Substitutions in a minibinder against a bacterial DUF488 family protein

Target, a bacterial DUF488 family protein: MVQVRIKRVYEDFSETDGYRVLVDKLWPRGIKKEWLKYDYWAKDITPSAALRRWFHEDIPGHWNDFVVMYQKELEASQAVADFLTLIKPHPVITLLYASKEPVYNHARILRDYLEMHLKE

Starting minibinder: QTRAEKSMELYMEIAAVQFERIARELKAAGEGSEESLSAVAASLIAKAIKSAEQLNREEEEAEERRRRGGGMSFKEEIDEAIYHHQ

This is the structural model for those sequences.
């Protein structure tokens, strides 16, 4: 069974991270591309620009509805379907994100979505 | 489908999601009268229209700056603002 984990991109690399996937639209601030150890940059499974803008207008207040809206985007996305196929052979997937928000961040939603669909 | 139509569609879908949650909460609290649910729906729809109109104005302004020979596209401006929040 595939394990999906999340980790801030600024935390240390670990051999136990398995397949490392950057799940931010933009490259993380303060990290040169040649320094980050990652296997895939999944820009196209991140929230849409308009949805991100709306969410960031009131992060705690919009969180519950953002979860629903992002799940709808994930369900409608061919890029997500393709990504699920890509990650199936890897026993451990670590999603890397830059946000300082430990609770209100999209990587948690994405992890839960991927875990649900990998059990199917 | 235009950018303005896509934006309106997104904000109306957000309003529908917000309404479903608020209606559920009101009904659980015994406050889900037809009158109160209608008022909530009207408020959310008005907010969605305002948000879509705001986004369209911002996109038009960004496009005007780009035509003048140097501005980022609206999508790039949104991504930069969110990026610097991190």
């Amino acid at each position: 069974m595939v394990q999906v984990r999340i980790k801030r991109v600024y935390e240390d690399f670990s051999e136990t991270d398995g397949y490392r996937v950057l799940v931010d639209k933009l490259w993380p601030r303060g990290i040169k591309k040649e320094w980050l150890k990652y296997d895939y940059w999944a820009k196209d499974i991140t929230p849409s620009a308009a949805l991100r803008r709306w969410f960031h207008e009131d992060i705690p207040g919009h969180w519950n509805d953002f979860v629903v809206m992002y799940q709808k985007e994930l369900e409608a996305s061919q890029a997500v379907a393709d990504f699920l196929t890509l990650i199936k052979p890897h026993p451990v997937i670590t999603l890397l994100y830059a946000s300082k928000e430990p609770v209100y961040n999209h990587a948690r939603i994405l992890r839960d979505y991927l875990e649900m669909h990998l059990k199917e | 489908q235009t950018r303005a139509e896509k934006s309106m569609e997104l904000y109306m879908e957000i309003a529908a999601v917000q309404f479903e949650r608020i209606a559920r909460e009101l009904k659980a609290a015994g406050e889900g009268s037809e009158e109160s649910l209608s008022a909530v729906a009207a408020s959310l729809i008005a907010k969605a229209i305002k948000s879509a109109e705001q986004l369209n104005r911002e996109e038009e302004e960004a496009e005007e700056r780009r035509r003048r020979g140097g501005g980022m596209s609206f999508k790039e401006e949104i991504d930069e603002a969110i990026y610097h929040h991190q």

Every structure and binding effect described here was predicted by computation rather than measured.

1. For Glu58Asp, predicted binding was essentially unchanged from the starting design, which remained the parent, the best design so far. Both acids reached from the binder's second helix to form a salt bridge with target Arg53, so side-chain length seemed to matter little.

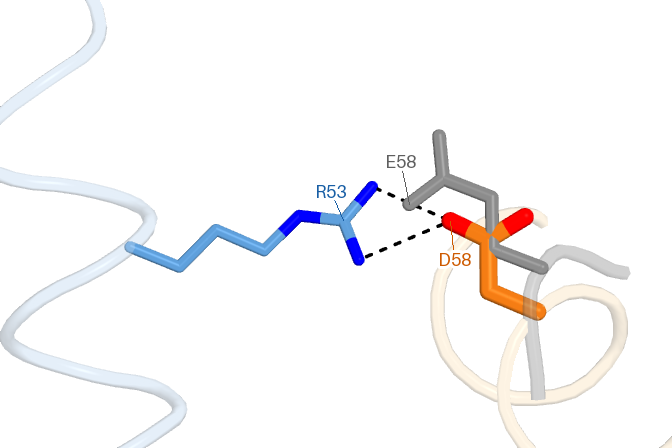
Glu58Asp beside target Arg53, with the old side chain in gray, the new one in orange and target residues in blue. Here and below, any dashes link polar atoms that lie close in one sampled model; the text goes by what most predictions agree on, which may be fewer bonds.

2. Once Ile14Val was introduced, the binder was predicted to hold the target far more loosely. Ile14, in the first helix, had rested against target Trp54 and Met69, but the mutant could not be placed reliably. Losing a methyl group may have left this hydrophobic patch underfilled.

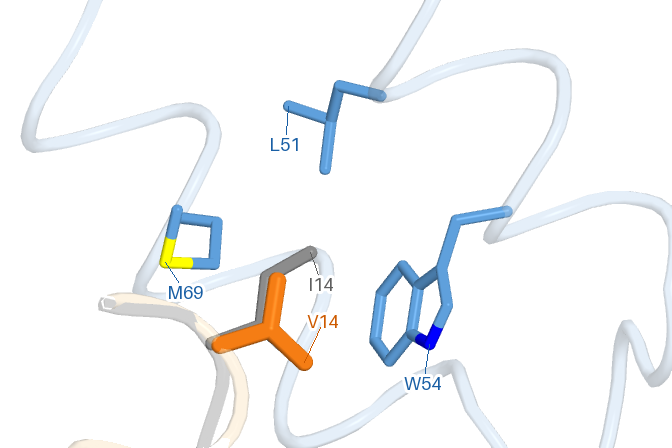
Ile14Val with target Leu51, Trp54 and Met69.

3. With Ile14Phe + Asp79Glu, the binder was expected to bind much less strongly. Asp79, in the third helix, had touched target Lys25 and Leu26 and paired with Arg52. No dependable binding mode emerged. The phenyl ring may have crowded target Trp54 and Met69, although this mutant did not separate the two substitutions.

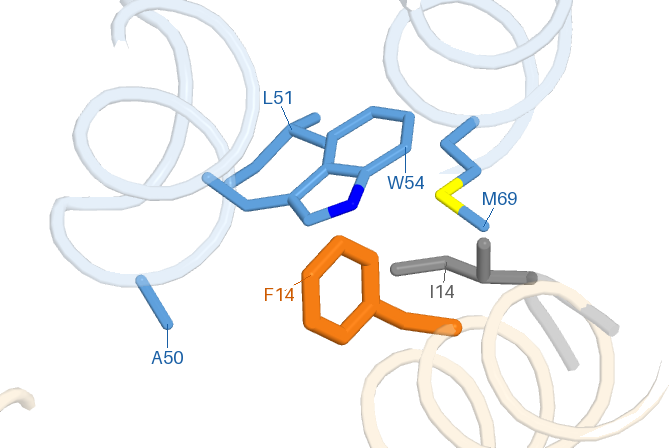
Ile14Phe with target Ala50, Leu51, Trp54 and Met69.

4. Relative to the parent, Tyr11Trp made a far poorer predicted binder. Tyr11, in the first helix, had lain against target Trp54. The larger indole may not have fitted there, but the mutant's placement was too uncertain to tell.

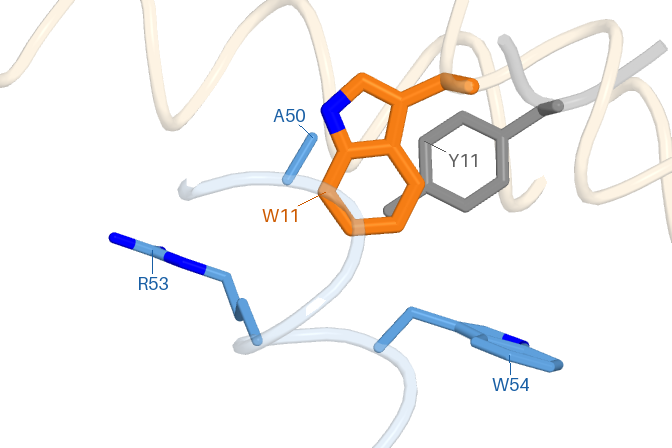
Tyr11Trp with target Ala50, Arg53 and Trp54.

5. Engineering in Glu13Phe gave the target a much looser predicted partner. Glu13, in the first helix, had contacted target Met69 and formed a salt bridge with Lys72. The mutant yielded no convincing complex, perhaps because a rigid ring gave up the ion pair without fitting well enough to compensate.

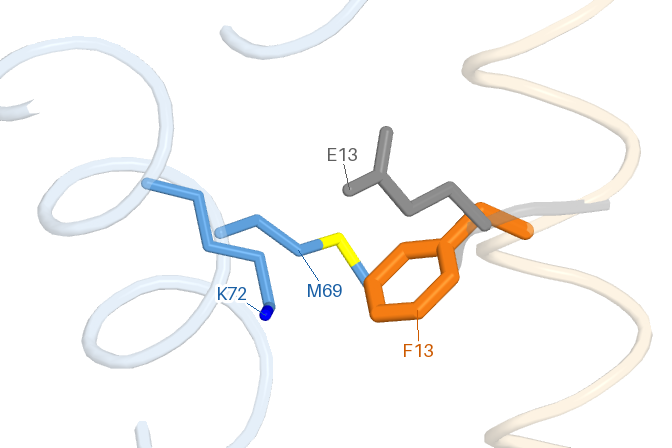
Glu13Phe with target Met69 and Lys72.

6. Following Leu55Phe, the complex showed greatly improved predicted binding, and this mutant became the parent. Leu55, in the second helix, had only grazed target Ala50 and Arg53, whereas phenylalanine settled against both and against Ala49. The ring apparently filled a gap over the small alanines, outweighing a lost contact between binder Ile78 and target Ala49.

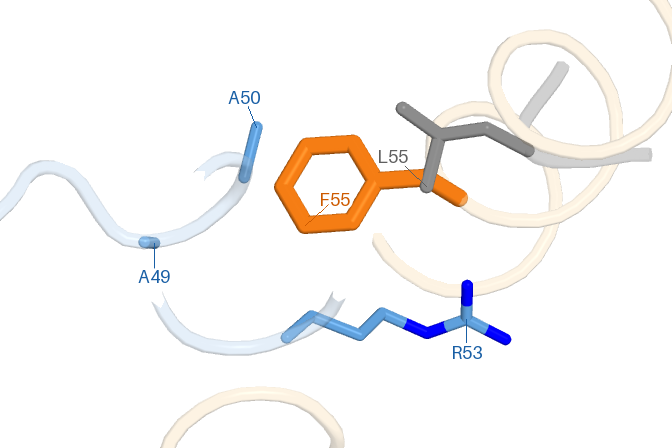
Leu55Phe with target Ala49, Ala50 and Arg53.

7. For Glu13Leu + Lys75Glu, the prediction was improved binding, and both were carried forward. Leu13 kept the contact with target Met69 and replaced the salt bridge to Lys72 with packing. Glu75, in the third helix, stayed against target Ala49 and paired with Lys25, while binder Ile78 regained its contact with Ala49. Either nonpolar fit or the charge reversal could have supplied the gain.

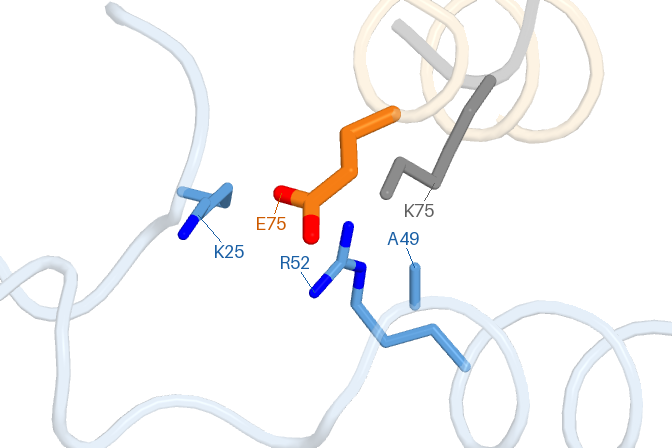
Lys75Glu with target Lys25, Ala49 and Arg52.

8. With Gln86Met in place, the binder was predicted to bind about as before, and the parent was retained. The terminal glutamine had brushed target His56, and methionine merely brushed Lys100. Binder Tyr11 lost contact with target Ala50 at no evident cost.

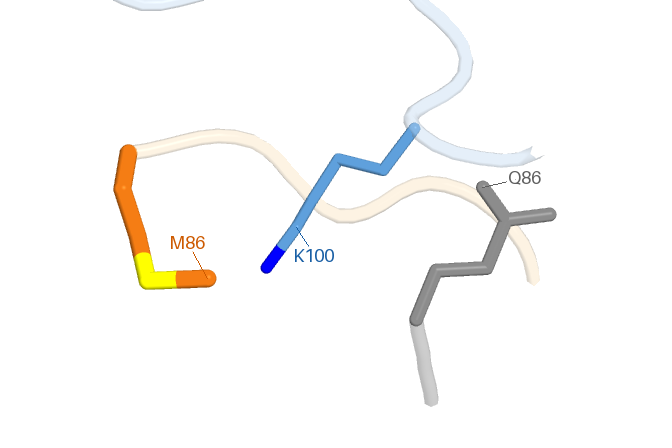
Gln86Met near target Lys100, with the old binder laid onto the new pose.

9. Altered by Glu76Val + Tyr83Glu, the binder was expected to bind far less strongly. In the parent's third helix, Glu76 had leaned on target Leu26 and Tyr83 on Arg29, both loop residues. The mutant had no reliable bound arrangement. Lost packing against this loop was a plausible cause, but neither substitution was tested alone.

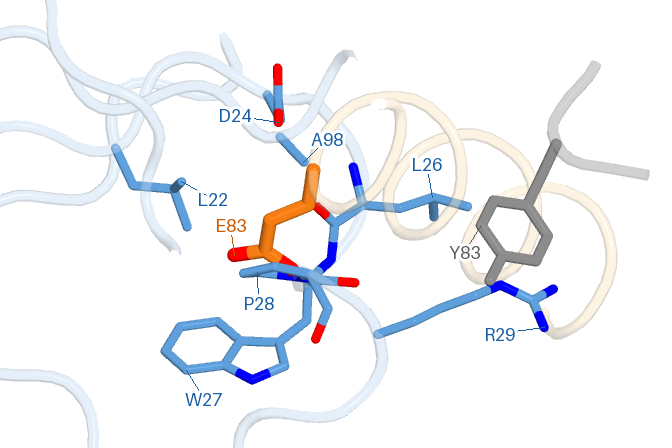
Tyr83Glu laid onto the parent's pose, with target Leu22, Asp24, Leu26, Trp27, Pro28, Arg29 and Ala98.

10. Compared with the parent, Ser7Asn made a better predicted binder and was carried forward. Neither side chain at this first-helix position kept a consistent contact with the target, so the contacts did not explain the gain.

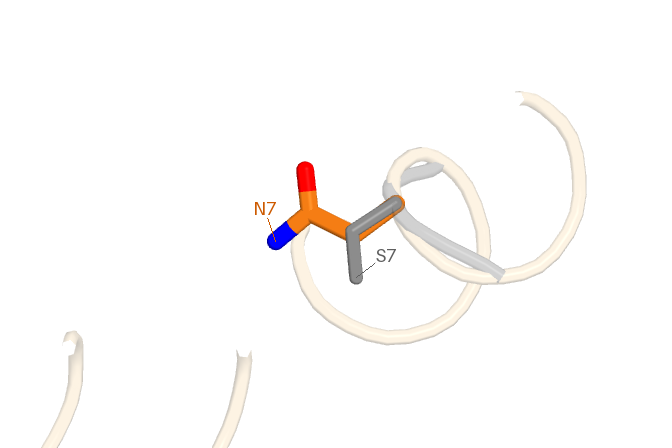
Ser7Asn, with no target residue close enough to be drawn.

11. Building in Tyr83Met + His84Glu gave the target a roughly equivalent predicted partner, and the parent stood. Both original residues now only skimmed target Arg29. Met83 lay against it, while Glu84 made no lasting contact, so a small gain and a small loss may have cancelled.

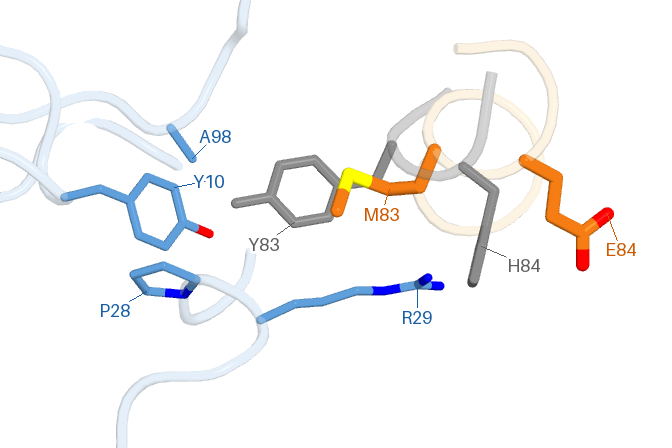
Tyr83Met + His84Glu with target Tyr10, Pro28, Arg29 and Ala98.

12. After Arg21Lys + His84Ser, the complex showed severely impaired predicted binding. Arg21, in the first helix, had packed and formed a salt bridge with target Asp65; lysine scarcely reached Asp65 or Gly61. Binder Val17 also lost target Val68 and Met69, and Ser84 lacked histidine's faint contact with Arg29. Because the previous mutant had tolerated losing His84, Arg21Lys was the likelier cause, though it was not isolated.

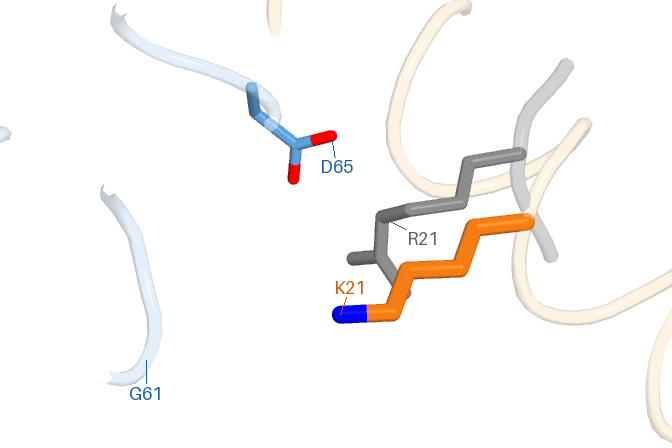
Arg21Lys with target Gly61 and Asp65.

13. For Leu10Thr + Ile22Lys, both in the first helix, predicted binding was about unchanged, and neither was kept. Threonine preserved leucine's contact with target Ala50, and position 22 had no steady partner in either form. New contacts, from binder Gln18 to target Trp54 and binder Phe55 to target Ala49, brought no net benefit.

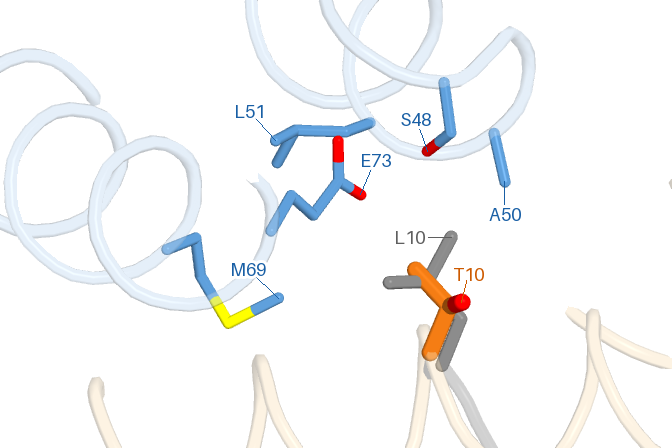
Leu10Thr with target Ser48, Ala50, Leu51, Met69 and Glu73.

14. Once Leu10Tyr + Leu13Val was introduced, the binder was predicted to bind much as before, leaving the parent in place. Tyr10 kept target Ala50, added Leu51 and Met69, and hydrogen-bonded to Glu73. Binder Tyr11 and Gln18 gained contact with target Trp54, and Tyr11 hydrogen-bonded to the Ala50 backbone. However, the shorter Val13 lost target Lys72, and binder Glu75 lost target Lys25 and Ala49, which may have offset the gains.

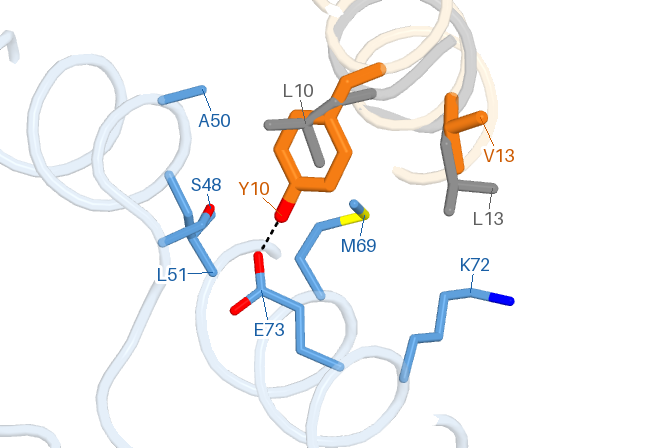
Leu10Tyr + Leu13Val with target Ser48, Ala50, Leu51, Met69, Lys72 and Glu73.

15. With Leu10Val + Asp79Glu, the binder was expected to bind more strongly, and this mutant became the parent. Val10 touched target Leu51 as well as Ala50, while Glu79 preserved the contact with Leu26 and the salt bridge to Arg52. Binder Phe55 gained target Ala49, although Leu13 lost target Lys72 and Glu75 lost an ion pair with target Arg52. Better nonpolar fit may have helped, but neither substitution could be credited alone. Tolerance of Glu79 here implicated Ile14Phe in the third mutant.

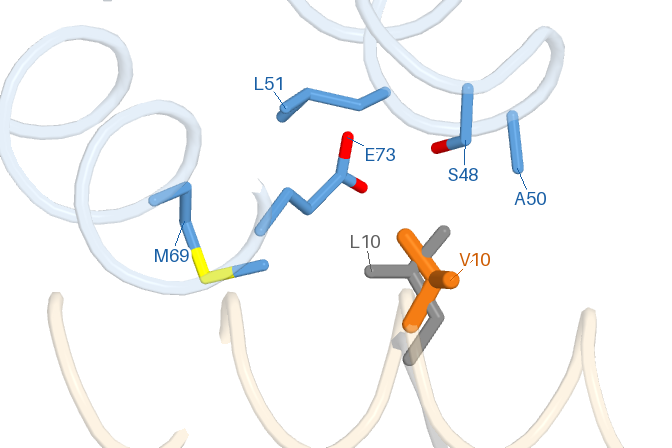
Leu10Val with target Ser48, Ala50, Leu51, Met69 and Glu73.

16. Relative to the parent, Glu75Asn made an equivalent predicted binder and was not kept. Asparagine still touched target Lys25 but no longer Ala49. Glu75 formed no salt bridge in this parent, which may explain why its charge was dispensable.

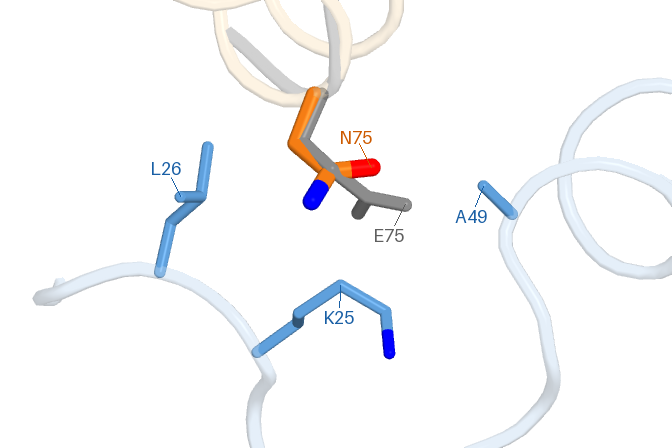
Glu75Asn with target Lys25, Leu26 and Ala49.

The best design overall carried Ser7Asn + Leu10Val + Glu13Leu + Leu55Phe + Lys75Glu + Asp79Glu. Its interface was modelled with confidence, and it was predicted to bind far better than the starting design.

Final sequence: QTRAEKNMEVYMLIAAVQFERIARELKAAGEGSEESLSAVAASLIAKAIKSAEQFNREEEEAEERRRRGGGMSFEEEIEEAIYHHQ

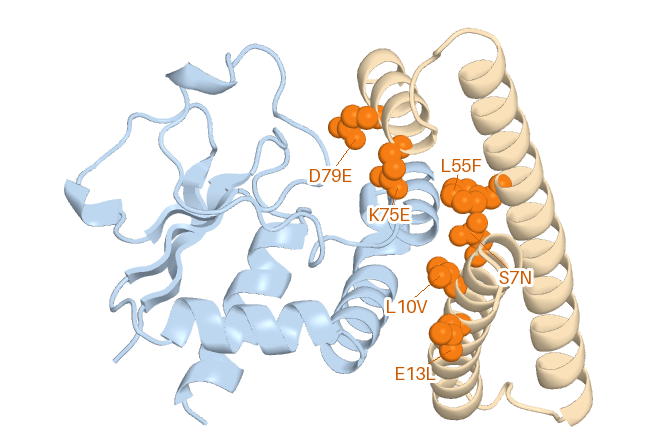
The final complex, with the target in pale blue, the binder in pale orange and side chains that differ from the start as orange spheres.

On the binder's first helix, the predictions favored aliphatic side chains against the target's helical surface: Val10 on Ala50 and Leu51, Leu13 on Met69, Ile14 on Leu51, Trp54 and Met69, and Val17 around Val68 and Met69. Beside them, binder Arg21 paired with target Asp65. On the second helix, they favored an aromatic ring at position 55 over target Ala49, Ala50 and Arg53, the clearest single gain, and accepted either acid at 58 opposite Arg53. On the third, the favored design set acids at 79 and 80 against target Arg52 and Arg29, while binder Ile78, Ile82 and Tyr83 lay along target Arg53, Arg52 and Arg29, respectively. Binder Asn7 was also preferred, for no visible reason.

The predictions disfavored shrinking binder Ile14 or placing tryptophan at 11 or phenylalanine at 13. On the less direct evidence of double mutants, they also disfavored phenylalanine at 14, lysine at 21, and Glu76Val together with Tyr83Glu. Shape appeared to matter as much as chemical class, and extra contacts did not always bring stronger predicted binding.